# Changing an antibody Fv against a tail assembly chaperone

The target is a tail assembly chaperone from Atopobiaceae: MARNEKSDFDKLVEEVGTHDHIVIDDGDGNEYTIRYPRAVVRKMESNGTTIDSVQEELAEGTLHGAEQFVKDFVLPGLKSDQPKMTFDEALELWEAIGDKETLISYMSVLFTQGVRAITGNPITESRMKFRLV

The starting Fv, numbered sequentially along VH and along VL: VH: DVQLQESGPSLVKPSQTLSLTCSVTGDSITGDFWSWIRKFPGNRLEYMGYVLYIVFPRYNPSLKSRISITRDTSKNQYYLDLNSVTTEDTATYYCANGQGEYWGQGTLVTVSA VL: DIVLTQSPATLSVTPGNSVSLSCRASQSVDSRLHWYQQKSHESPRLLIKYASTLESGIPSRFSGSGSGTDFTLSINSVETEDFGMYFCQQDLKGRITFGGGTKLEIK

The predicted pose of the binder on its target:
């Protein structure tokens, strides 16, 4: 029995690539955009939201944890392009979404893009060279 | 009913990687978090870590540089890889769901030259 | 990490008597403290979740109490099937640790 040679996470990072937002179509003619530009991420971090805190909220296994996840992670992504979005509206939209696992995974890749761009290597080949002197 | 089953080698040599599979039947592995726990000789339990969704592994800090927990939803399986093992890694390894409702039967792994 | 200290390490009891097992946390875990039983050659079994909620299918002679740092598992009228190891486990903020266990054995 063989394991998958490339992890599910690596596949998702490749799928996201250089995209910077997600569009949700509600089936009734409305579209909603989720995005995590660096200004939004900095605001979220100033309020205590990190990938670790999101994991803690999801792993709690309670209504409180689930609602905090929407409030701390989902809502800020929606407010980036829908600045009047309320928590109750975000929760209602979130409850209706199918395949939340894939969506959370894409959102997590988007949320971390800024950090990965600074601390990691670029997705595209770099023209920059360096040498010790 | 949900059932978990560990599989993998029962003997691993020092410095090698211990690799185990947990096969889950009776429910999808999506929507919950999935854990590895081990029990040492002397009956001490250690929580090794979990994976939640594709992107959120969390590991016991004592293992962080050596451990990887991954999953494959198409096979409904999740995995433990523990690098650079020593005889101190000899234990019975269990897979379990996040709330501890379902456990595998456990597999003894002995690390010996 | 949050350290869970269980006492006593071993508790000998005659069937029919009642016992209490202690678990003390190094810092508050609110009510996120769970109890497991593990008999020889079996997997752990969840008994009590969230300090005091009895898991479905567990006999009512088991009960749990406490919050914060001090927790107790009580077994009213111990039966021969109850002998084995008992572990407490906390999962505050997804950071999971186990206590060292109490062995319940026949006197």

Every structure and outcome described here is a computational prediction, not a measurement.

## VH F56Y and VL R32W

With VH F56Y and VL R32W, predicted binding is greatly diminished. In the template, meaning the best design so far, VH Phe56 in CDR-H2 lies against target Ile51, Gln55, Leu58, Ile104 and Ser108, while VL Arg32 in CDR-L1 hydrogen-bonds to the backbone of target Glu60. The candidate cannot be placed reliably on the target. A hydroxyl may be unwelcome in the largely nonpolar site around VH Phe56, but the bulky tryptophan could also be responsible.

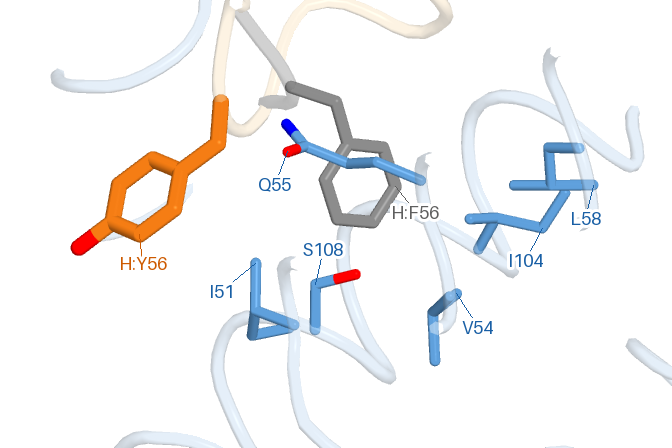
VH F56Y is laid onto the template's pose near target Ile51, Leu58 and Ile104, with the old side chain gray, the new one orange and target residues blue. Dashes in these pictures mark polar contacts in a single prediction; some don't hold up in repeat predictions, and the text doesn't count them.

## VH I29E, VH P57I and VL D91N

The complex bearing VH I29E, VH P57I and VL D91N is predicted to be tighter than the template's. VH Pro57 only grazes target Gln55, whereas isoleucine, which has the backbone NH that proline lacks, makes a backbone hydrogen bond to it. The corresponding bond from VH Phe56 disappears. In CDR-L3, VL Asn91 gains a hydrogen bond to the backbone of target Ala59, where aspartate had no steady contact. VH position 29 has none before or after. The new bonds may explain the gain, though no change is tested alone. All three carry forward.

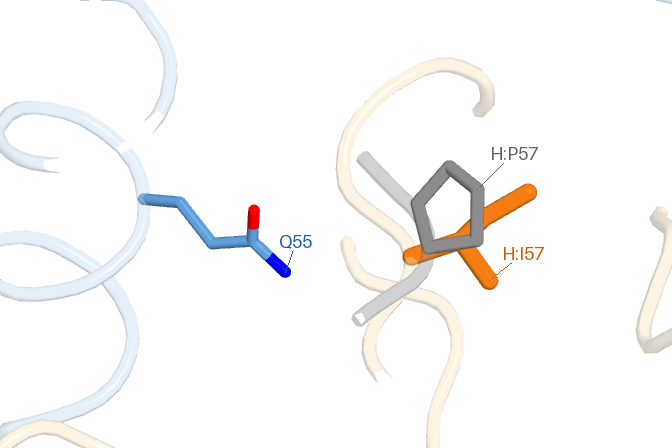
VH P57I is shown beside target Gln55.

## VH Y50R, VL R32K and VL R95V

Together, VH Y50R, VL R32K and VL R95V are a predicted setback. VH Arg50 keeps the tyrosine's hydrogen bond to target Gln55 and adds a salt bridge to Glu56. However, VL Lys32 loses the arginine's bridge to target Glu60, and VL Val95 loses those to target Asp52 and Glu56. One new charge pair apparently cannot offset the losses along this acidic stretch, and the template stays.

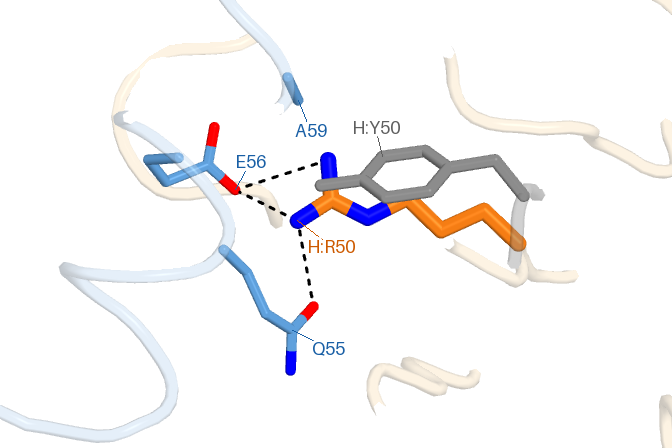
VH Y50R is shown with target Gln55, Glu56 and Ala59.

## VH F56H, VH I57L and VL N91R

In the presence of VH F56H, VH I57L and VL N91R, modelled binding falls sharply. No dependable pose emerges, so only the old contacts offer clues. Histidine puts a polar ring where VH Phe56 meets target Ile51, Val54, Leu58 and Ile104, and arginine may be too long to reproduce the bond from VL Asn91 to target Ala59. The leucine looks milder, but its effect cannot be separated out.

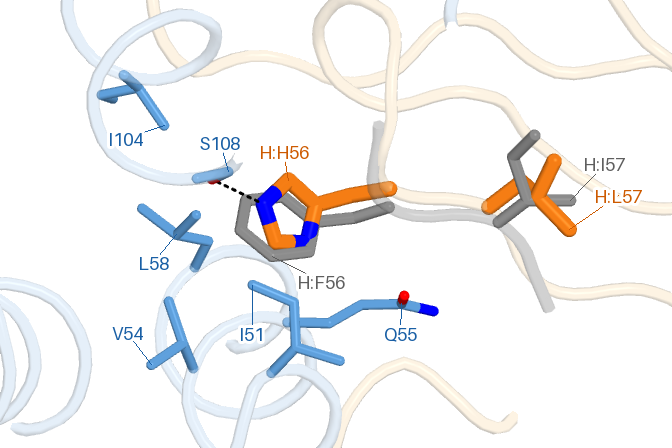
VH F56H and VH I57L are shown near target Ile51, Val54, Gln55, Leu58 and Ile104.

## VH D32K and VL G94A

With VH D32K and VL G94A, the complex is expected to be tighter. VH Asp32 in CDR-H1 sits close to another negative charge, target Glu101. Lysine keeps the contact and presumably relieves the repulsion, although no salt bridge appears. VL Gly94 only brushes target Ala59, while alanine, with its added methyl, rests against target Glu56. Either change could supply the gain, which comes despite losing the backbone bond from VH Ile57. Both join the template.

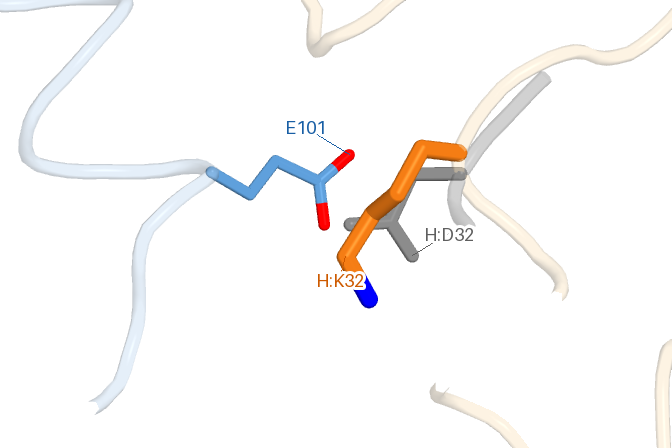
VH D32K is shown beside target Glu101.

## VH Y53F

VH Y53F is predicted to be a step backward. Phenylalanine meets the same target residues as tyrosine: Leu58, Glu101 and Ile104. Yet the hydrogen bond from its backbone to target Ser105 is gone, as is the contact between VH Ile54 and target Glu101. Neither involves the deleted hydroxyl directly, which suggests that it helps position CDR-H2. Tyrosine stays.

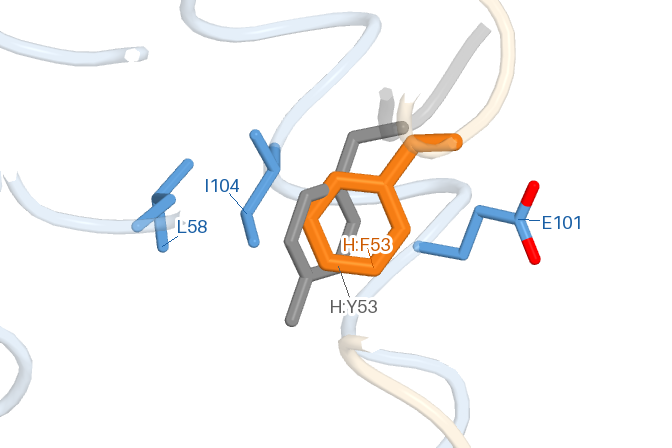
VH Y53F is shown with target Leu58, Glu101 and Ile104.

## VH Y53K and VL R32H

With VH Y53K and VL R32H, computed binding is much weaker. The candidate has no trustworthy placement. Lysine might seem a natural partner for target Glu101, but it gives up the ring that covers target Leu58 and Ile104. Histidine also replaces the VL arginine paired with target Glu60, so the cause remains ambiguous.

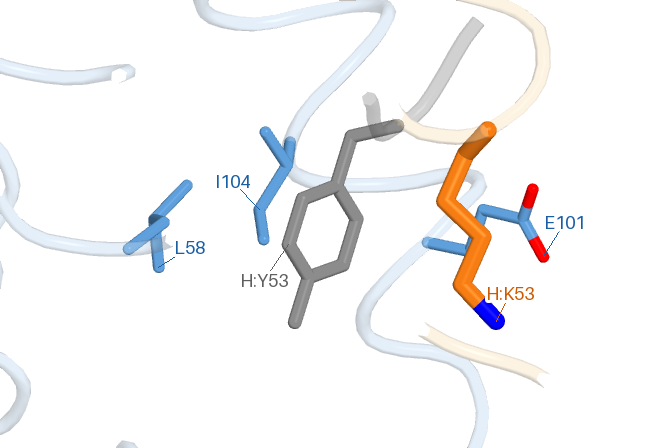
VH Y53K is shown near target Leu58, Glu101 and Ile104.

## VH Y53Q and VH R58K

The complex carrying VH Y53Q and VH R58K is predicted to be far looser. Its geometry is too uncertain to read. Glutamine lacks tyrosine's broad aromatic face. Lysine preserves the charge of VH Arg58, but may not span target Asp52 and Glu56 as the forked guanidinium group does.

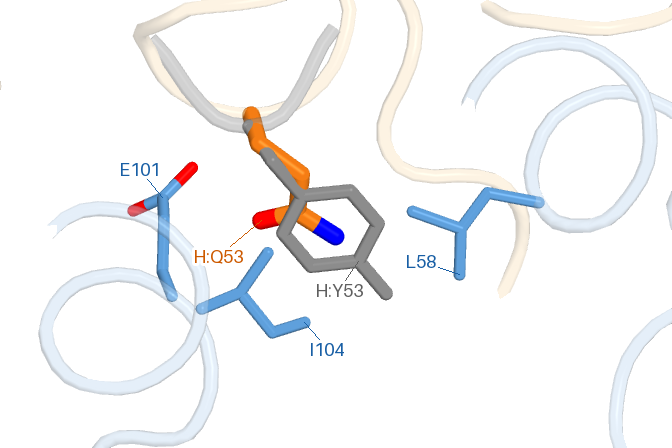
VH Y53Q is shown beside target Leu58, Glu101 and Ile104.

## VH Q99F

VH Q99F is a predicted setback. This CDR-H3 position is peripheral: glutamine skims target Gly61, and phenylalanine skims target Glu60. VH Tyr50 even gains a contact with target Gln55, so the contacts do not explain the decline.

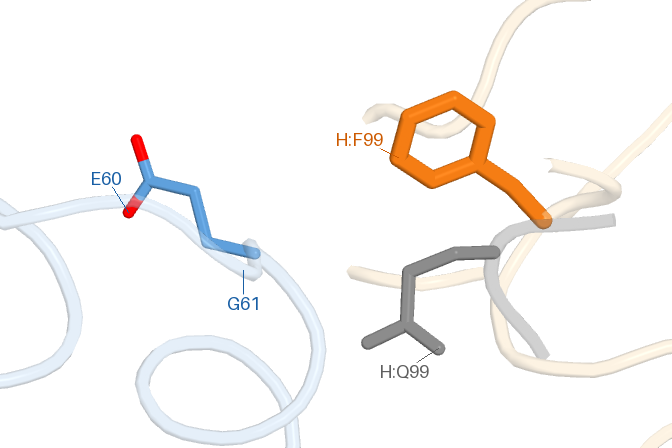
VH Q99F is shown with target Glu60 and Gly61.

## VH F33M, VH L52W and VH Y53R

In the presence of VH F33M, VH L52W and VH Y53R, predicted binding drops steeply. In the template, VH Phe33 touches target Ala59, VH Leu52 fits against target Gln55, Leu58 and Ala59, and VH Tyr53 extends the cover to target Ile104. The candidate yields no reliable pose. Removing two rings while enlarging the leucine plausibly disrupts this close fit.

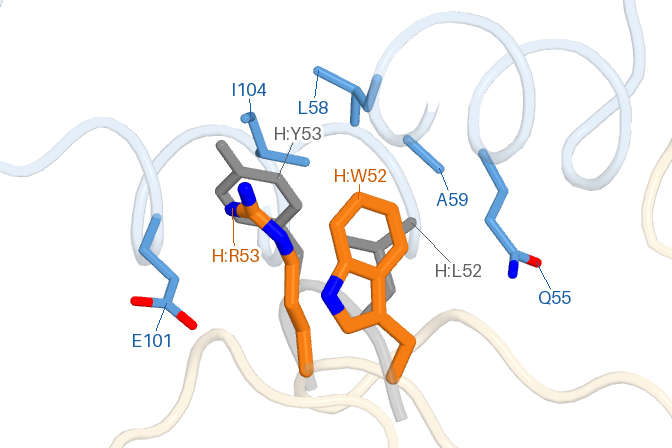
VH L52W and VH Y53R are shown with target Gln55, Leu58, Ala59, Glu101 and Ile104.

## VL R32L

With VL R32L, the modelled complex is far tighter than the template's. Leucine gives up arginine's salt bridge to target Glu60 but still lies against that residue. Meanwhile, VH Gln99 and VL Tyr50 gain hydrogen bonds to the backbones of target Ala59 and Gly61, respectively, and VH Arg58 settles against target Glu56.

A compact, nonpolar side chain may let the Fv sit closer where the target helix gives way to a loop, outweighing the lost charge pair. Tryptophan, lysine and histidine appear here only alongside other changes, so their own effects are unknown. Leucine enters the template.

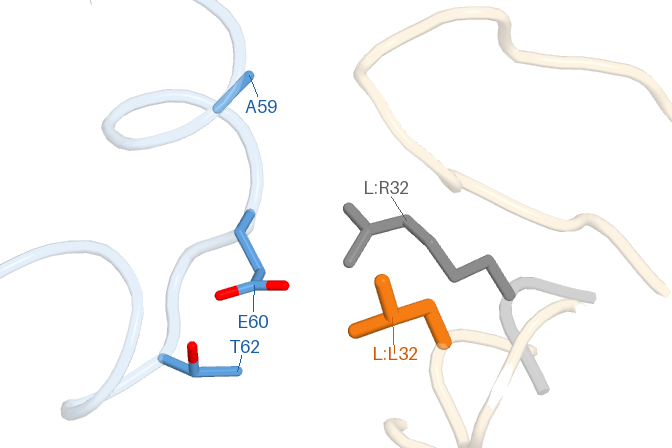
VL R32L is shown near target Ala59, Glu60 and Thr62.

## VH K32S and VH R58Y

The pairing of VH K32S and VH R58Y is expected to be a loss. In this template VH Lys32 hardly reaches target Glu101, and serine is no different. VH Tyr58, however, forfeits arginine's salt bridges to target Asp52 and Glu56 and only grazes Gln55. That makes the lost arginine the likelier cause, though it is not tested alone.

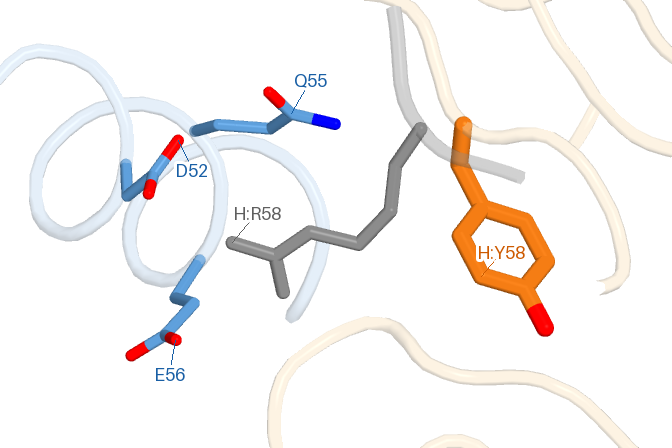
VH R58Y is shown with target Asp52, Gln55 and Glu56.

## VH I54P

With VH I54P, predicted binding is greatly reduced. Isoleucine reaches target Asp8, Leu12 and Glu101, whereas proline retains only Asp8. Its shorter reach probably costs hydrophobic contact, and its constrained backbone may also distort CDR-H2.

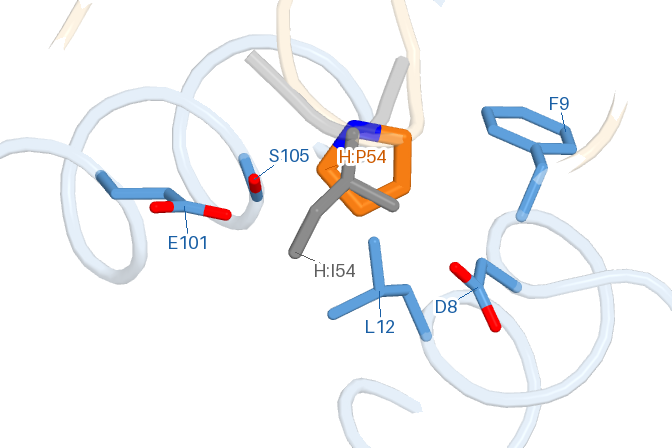
VH I54P is shown among target Asp8, Phe9, Leu12, Glu101 and Ser105.

## VH L52Y

The complex bearing VH L52Y is computed to be looser. Tyrosine keeps leucine's contact with target Leu58 but loses Gln55 and Ala59, and VH Gln99 no longer bonds to the target backbone. The larger ring seems to shift the fit, and a new contact between VH Val55 and target Ser108 does not compensate. Leucine stays.

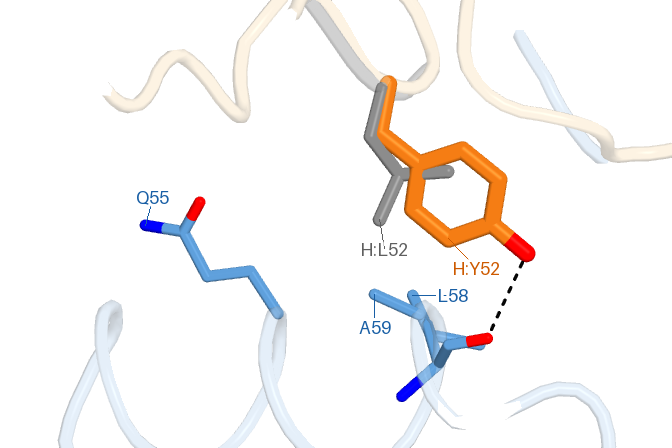
VH L52Y is shown beside target Gln55, Leu58 and Ala59.

## The resulting design and what the predictions favor

The best design carries VH I29E, D32K and P57I with VL R32L, D91N and G94A. It is predicted to bind far better than the starting Fv, with a confidently modelled interface.

Its sequence is: VH: DVQLQESGPSLVKPSQTLSLTCSVTGDSETGKFWSWIRKFPGNRLEYMGYVLYIVFIRYNPSLKSRISITRDTSKNQYYLDLNSVTTEDTATYYCANGQGEYWGQGTLVTVSA VL: DIVLTQSPATLSVTPGNSVSLSCRASQSVDSLLHWYQQKSHESPRLLIKYASTLESGIPSRFSGSGSGTDFTLSINSVETEDFGMYFCQQNLKARITFGGGTKLEIK

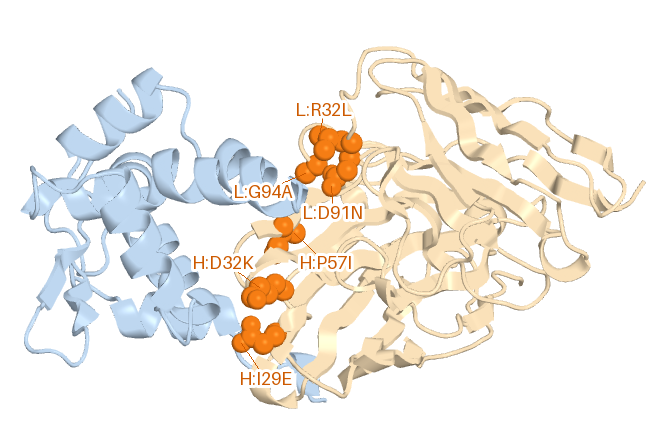
The whole final complex is shown with the target pale blue, the binder pale orange and side chains that differ from the start as orange spheres.

The predictions favor a hydrophobic CDR-H2 laid across the target's helices. VH Leu52, Tyr53 and Phe56 surround target Leu58, with both rings reaching Ile104, while VH Ile54 and Val55 meet target Leu12 and Phe9. Single changes support leucine over tyrosine at VH 52, tyrosine over phenylalanine at VH 53, and isoleucine over proline at VH 54. The case against more polar rings at VH 56 rests on combined changes.

Around this core, the predictions favor selectively placed charges. VH Arg58 pairs with target Asp52 and Glu56, and in the framework, VH Arg71 and Asp81, both left untested, pair with target Glu101 and Arg3. Near target Glu60, leucine at VL 32 is strongly preferred to arginine, with VH Gln99, VL Tyr50 and VL Asn91 supplying neutral hydrogen bonds to the nearby target backbone.

The predictions argue against crowding CDR-H2, replacing its aromatic rings with flexible polar side chains and, more tentatively, leaving an acid beside target Glu101. They also caution against assuming that every acidic target residue needs a positive partner.